# Nanobody mutations against a cyanobacterial HicA toxin

The target was a type II toxin-antitoxin system HicA family toxin from Cyanophyceae.

Target sequence: MAIELNSNQQKIYDAIWDEPITRKLKFSKVDGLLSSICENRISRKGSPNVAFAHHGESWGMHRPHPDKGLKTPYIQQIRLFLIDSGLKEEIEADD

Starting nanobody, numbered sequentially along the chain: DVQLQASGGGSVQAGGSLRLSCVASQNLSDDWFLGWYRQVPGSQRERVALIHNDLIDYAGSVEGRFTISRDNAKNSIYLQMNNLKPEDSAVYYCRAKYYGAYWGQGTQVTVSS

The predicted pose of the binder on its target:
Amino acid sequence: MAIELNSNQQKIYDAIWDEPITRKLKFSKVDGLLSSICENRISRKGSPNVAFAHHGESWGMHRPHPDKGLKTPYIQQIRLFLIDSGLKEEIEADD
Amino acid sequence: DVQLQASGGGSVQAGGSLRLSCVASQNLSDDWFLGWYRQVPGSQRERVALIHNDLIDYAGSVEGRFTISRDNAKNSIYLQMNNLKPEDSAVYYCRAKYYGAYWGQGTQVTVSS
Repeated sequence: MAIELNSNQQKIYDAIWDEPITRKLKFSKVDGLLSSICENRISRKGSPNVAFAHHGESWGMHRPHPDKGLKTPYIQQIRLFLIDSGLKEEIEADD
Repeated sequence: DVQLQASGGGSVQAGGSLRLSCVASQNLSDDWFLGWYRQVPGSQRERVALIHNDLIDYAGSVEGRFTISRDNAKNSIYLQMNNLKPEDSAVYYCRAKYYGAYWGQGTQVTVSS
């Protein structure tokens, strides 16, 4: 039920929740975090699209090229995904 | 808000085929997450198939037998179900998500031995 993040993962996770919303968090960092904690990472060879699935919820985007800071709406979408998938609860669980 | 209308369920014998359809009340662009889920009473609703842009994903239990597709001109999502097994029996739901999620009403699929 609970998910434990290492220190690097924790820094990335905390940045998702920064107020005001950061413009410095890159897709590659979120990709690394979500790849490690989500049930599925969905991609296709030759496609710029990536998606993540967890507990029947999903989120994804077109990978930026070059890797740049995520726009505010994507951070908001990631926050909703973390909430709706139960990942936020699993990460912040105090068993 | 998006309304989804699912249809195409029914009863078939094992090995048979069914095609489920889901019609949306408005256009859905390719960057929506569109999917089919199924539920047996007393169990959690499980993801069966997902389509998003050029990405498609299936539950392992249906891979190779089920095919999700979309027809944006008809605002429609499909699930072709081949080589059906009794364990595929469930209520099937379509889902569309952009920011929030929208669900169709269920359509019953019953597969007899």

All structures and outcomes here were computed, and none was confirmed by experiment.

## CDR1 and CDR2 against the target's strands

F33S+L50N changed two binder residues: F33 lay against target A51, S58, W59 and G60, while L50 grazed target I42 and S58. With both applied, predicted binding went down. The variant had no reliable pose. Losing the aromatic cover over these strands was a plausible cause, though neither mutation was tested alone.

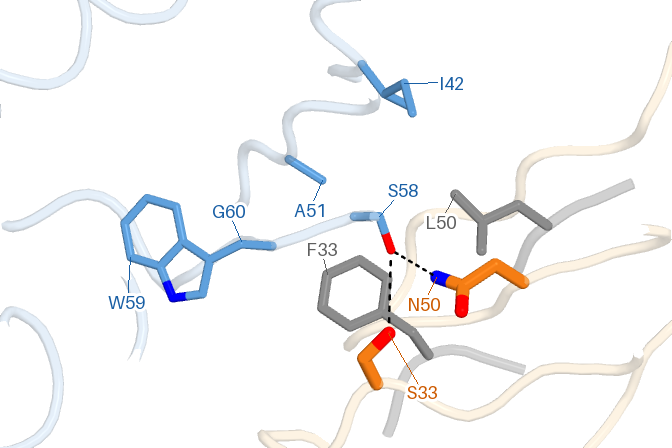
F33S+L50N near target I42, A51, S58, W59 and G60, with old side chains in gray, new ones in orange and target residues in blue. Each close-up shows one of several predicted models, with close polar atoms joined by dashes; the discussion ignores those that don't recur across predictions.

N53Q lengthened a CDR2 residue that rested on target N49. Taken on its own, it appeared to disfavor binding in the prediction. The complex could not be modelled with confidence. Glutamine keeps the amide, so its extra reach may have fitted poorly here.

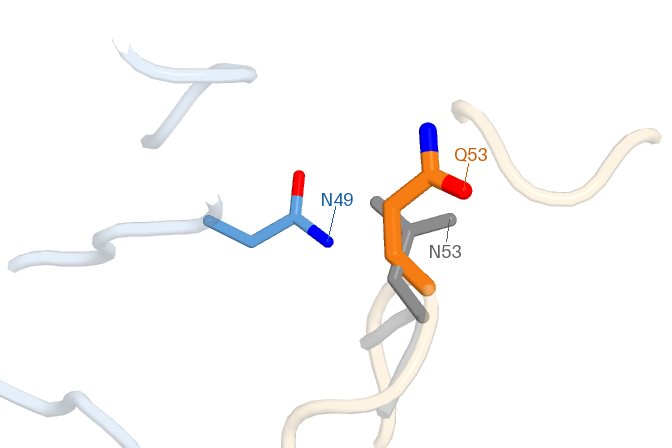
N53Q beside target N49.

## The margins of CDR1 and CDR3

L34Y replaced a CDR1 leucine that had no consistent contact with the target. The result was a tighter predicted binder than the starting design and became the template, the design on which further variants were built. Y34 made no consistent contact either, but binder Y99 now packed against target L80. The benefit was probably indirect, perhaps through the positioning of the loops.

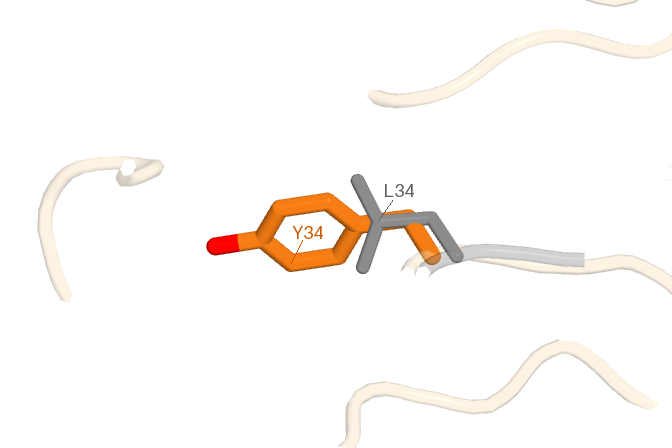
L34Y, with no target residue close enough to be drawn.

Y98K altered a CDR3 tyrosine that only brushed target Q77. When it was applied, predicted binding stayed about flat, and the template was kept. K98 had no lasting target contact, while binder K97 regained a salt bridge to target E57 that the template lacked. The tyrosine seemed to contribute little in this background.

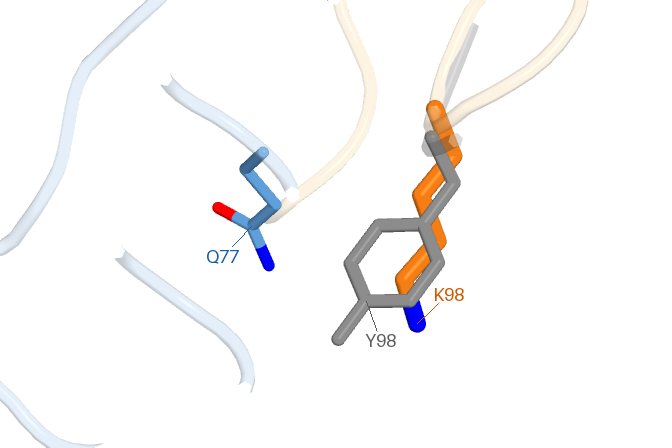
Y98K near target Q77.

## The CDR2 loop and position 97 of CDR3

D54T+K97L removed two charges from the binder. D54 formed a salt bridge with target R44 and hydrogen bonds to S47 and N49, whereas K97 touched target E57 and S58 only lightly. Together, the mutations appeared to disfavor predicted binding strongly. No dependable pose emerged. Either charge could have mattered, although D54 had more contacts to lose.

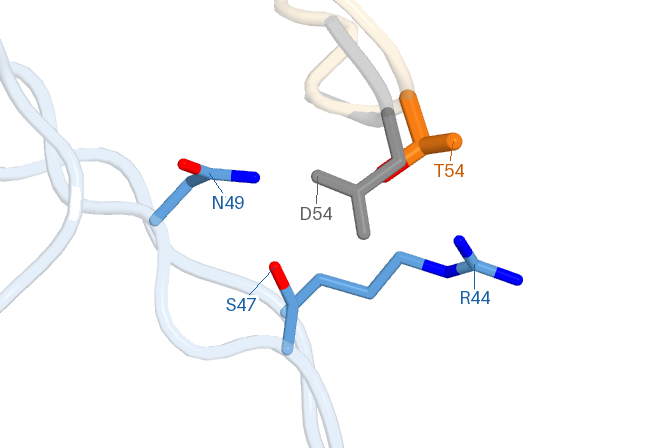
D54T, laid onto the earlier design's pose, with target R44, S47 and N49.

L55S+D57E changed binder L55, which nestled among target I42, S43, N49, V50 and A51, and binder D57, which hydrogen-bonded to target N40 and leaned on I42. This variant was a far looser predicted binder than the template. Its placement on the target was uncertain. A small, polar serine would probably leave the leucine's site unfilled, but the longer acid may also have contributed.

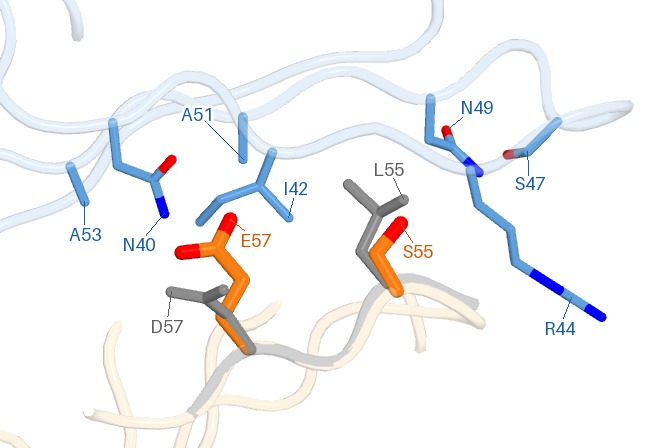
L55S+D57E, laid onto the earlier design's pose, with target N40, I42, R44, S47, N49, A51 and A53.

D54Q changed only the binder aspartate that engaged target R44, S47 and N49. With this mutation, predicted binding fell sharply. No trustworthy pose was found. Glutamine can form hydrogen bonds but is longer and neutral, which suggested that the site needed aspartate's short reach, its charge or both.

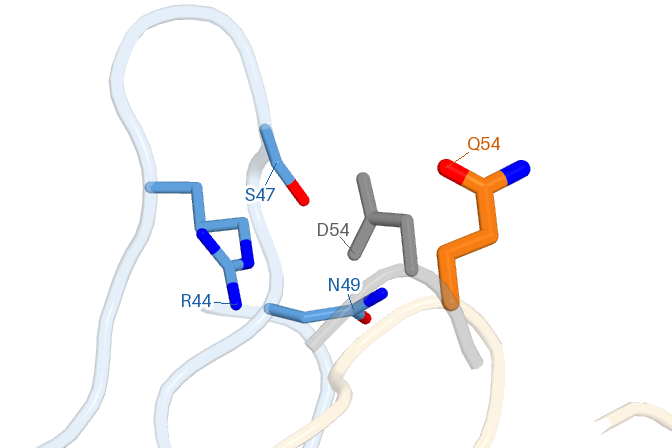
D54Q with target R44, S47 and N49.

I56V+K97V put valine at binder I56, which skimmed target I42, and at K97, which lay loosely against target E57 and S58. Taken as a pair, they appeared highly unfavorable for modelled binding. The binder had no well-defined pose. The template's faint contacts did not explain so large a loss, though valine would rule out the salt bridge that K97 made in other designs.

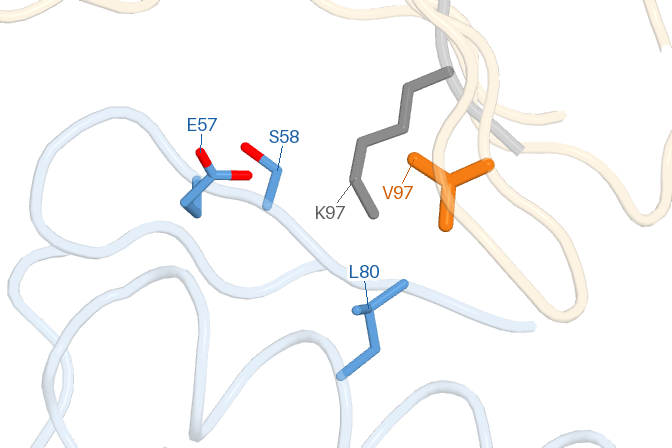
K97V with target E57, S58 and L80.

D54G removed the binder side chain that paired with target R44 and hydrogen-bonded to S47 and N49. The resulting nanobody was expected to bind much more loosely than the template. It too lacked a reliable pose. Since glycine adds no bulk, crowding alone seemed unlikely to explain the losses at this position, pointing to the carboxylate's own interactions.

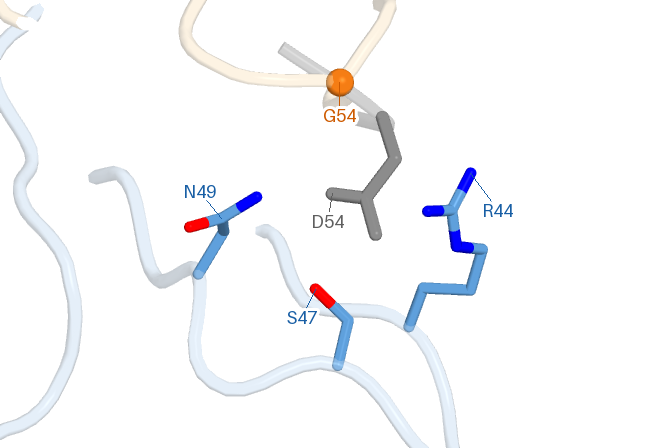
D54G with target R44, S47 and N49.

## Positions in and around the strand-facing surface

H52F+G100P changed a CDR2 histidine and a CDR3 glycine, neither of which touched the target consistently. With both applied, predicted binding rose greatly, and this variant became the template, retaining L34Y. F52 packed against target G60 and M61, while P100 made no steady contact. Binder F33 regained its packing on target G60, and K97 recovered its salt bridge to target E57 and its hydrogen bond to the S58 backbone.

A nonpolar ring plausibly suited the surface by G60, where no target side chain stands in the way, and proline may have stiffened CDR3. Their separate contributions were unknown.

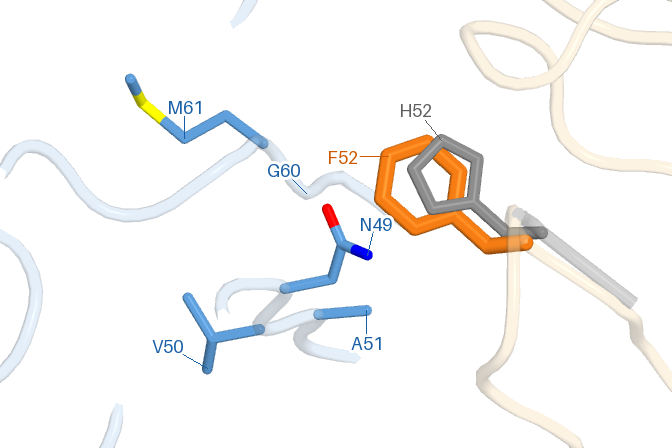
H52F with target N49, V50, A51, G60 and M61.

D57E+Y98F altered binder D57, which hydrogen-bonded to target N40 and packed against I42, and Y98, which in this template hydrogen-bonded to target Q77. In combination, they appeared to weaken predicted binding. The new glutamate kept the aspartate's contacts and also packed on N40, and binder Y99 gained contact with target W59, but F98 only grazed Q77. The lost hydroxyl may have mattered now that it had a partner, although the glutamate could equally have been responsible.

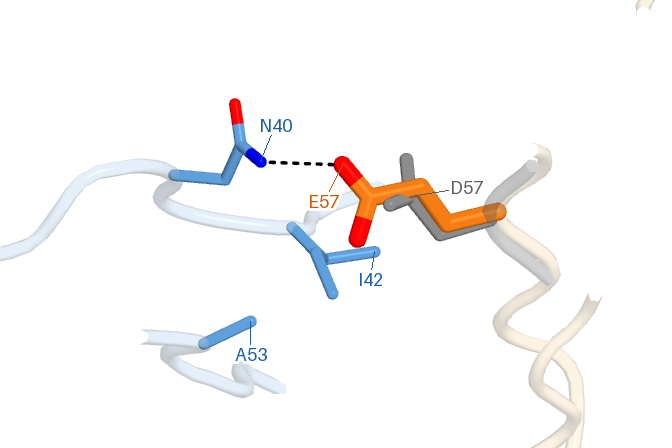
D57E with target N40, I42 and A53.

D31E lengthened a CDR1 acid that had no regular target contact. The variant was predicted to bind about as tightly as the template and was not carried forward. E31 also stayed clear of the target, which probably explained why the extra methylene made little difference.

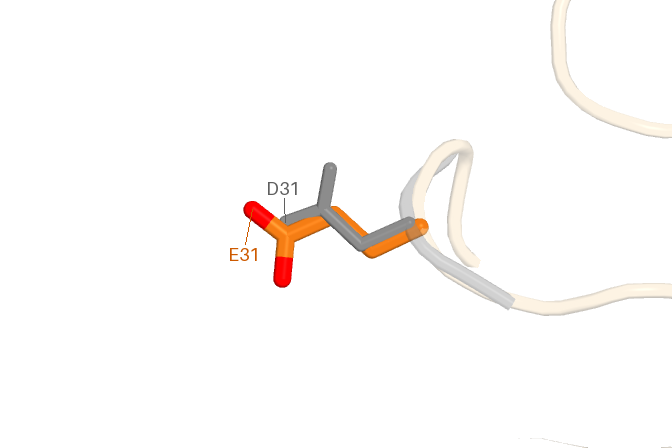
D31E, with no target residue near enough to be shown.

F52W enlarged the binder ring that lay on target G60 and M61. On applying it, computed binding stayed roughly level, so the template kept F52. W52 held those contacts and also reached target N49 and A51, but binder F33 lost its packing on G60 and Y98 its hydrogen bond to target Q77. The site seemed to accept either ring, with the wider coverage perhaps offset by losses elsewhere.

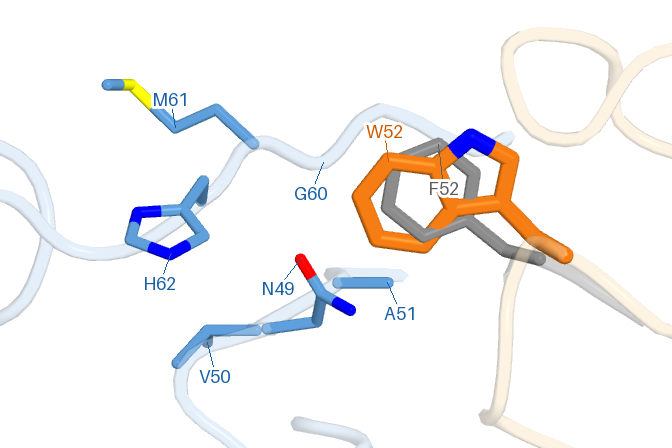
F52W with target N49, V50, A51, G60, M61 and H62.

## CDR2 and CDR3 contacts across the strands and helix

L55I+Y99F changed binder L55, seated against target I42, S43, R44, N49 and V50, and Y99, which rested on target Q77 and L80 in the helix. Taken together, they appeared to cost a great deal of predicted binding. I55 kept the leucine's contacts except R44, and F99 stayed on the helix while adding target W59. These modest changes did not account well for the size of the drop. Isoleucine's earlier branching or the missing tyrosine hydroxyl could each have played a part.

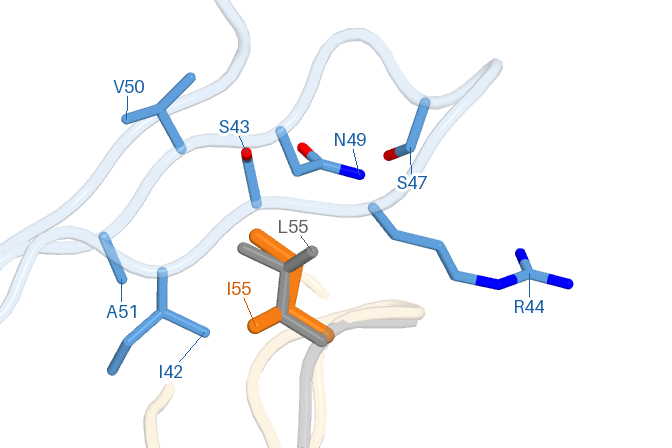
L55I with target I42, S43, R44, S47, N49, V50 and A51.

K97Y replaced the binder lysine that formed a salt bridge with target E57 and a hydrogen bond to the S58 backbone. This gave a much looser predicted binder than the template. Y97 kept the backbone bond but lost the salt bridge, while binder Y99 gained a bond to the same backbone and packing on target W59. The new contacts apparently could not replace the positive charge, consistent with the earlier leucine and valine variants.

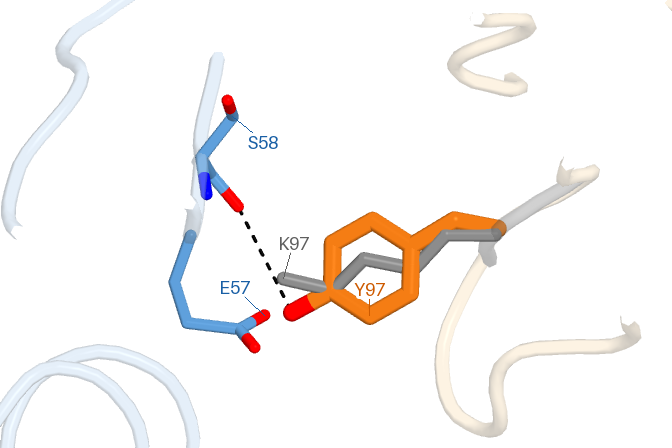
K97Y with target E57 and S58.

L50A+D54Y shortened binder L50, which had marginal contact with target I42 and S58, and replaced D54, which in this template hydrogen-bonded to target S47 and N49 without a salt bridge. With both applied, predicted binding dropped steeply. No credible pose was obtained. A bulky ring probably could not reproduce aspartate's close polar contacts, in line with the other replacements there, but L50A was not tested separately.

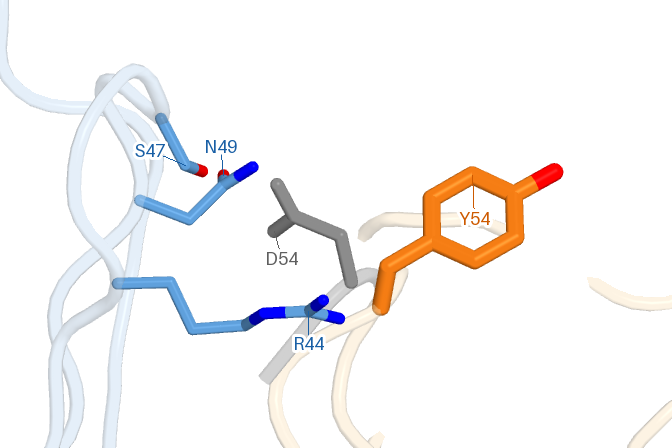
D54Y with target R44, S47 and N49.

## The overall interface

The best design carried L34Y+H52F+G100P. It was predicted to bind far better than the starting nanobody, with moderate confidence in its modelled interface.

Best sequence: DVQLQASGGGSVQAGGSLRLSCVASQNLSDDWFYGWYRQVPGSQRERVALIFNDLIDYAGSVEGRFTISRDNAKNSIYLQMNNLKPEDSAVYYCRAKYYPAYWGQGTQVTVSS

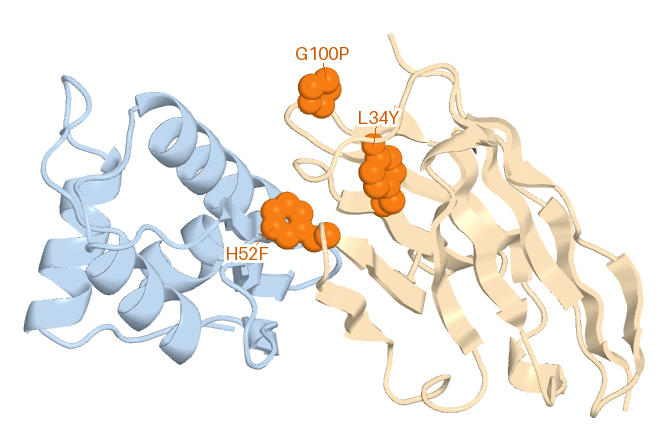
The whole final complex, with the target in pale blue, the binder in pale orange and side chains that differ from the start as orange spheres.

The predictions favored aromatic cover over the target's strands, with binder F33 on A51 and S58 to G60, and phenylalanine or tryptophan at binder position 52 on G60 and M61. They also favored Y34 and retained P100, although neither touched the target consistently and the proline was never tested alone.

The clearest predicted polar preferences were a short acid at binder position 54, facing target S47 and N49 near R44, and lysine at 97, facing target E57. Binder N53 also fared better than glutamine beside target N49. Binder R95 paired with target E57 and Y37 bonded to the target G56 backbone, but neither was varied.

With evidence mostly from paired mutations, the predictions further favored binder L55 against target I42 and V50, D57 by target N40, and tyrosines at 98 and 99 along the helix bearing target Q77 and L80. The changes to avoid, on these predictions, were replacing D54, removing the charge at 97, and assuming that similar side chains were interchangeable where the binder met the target.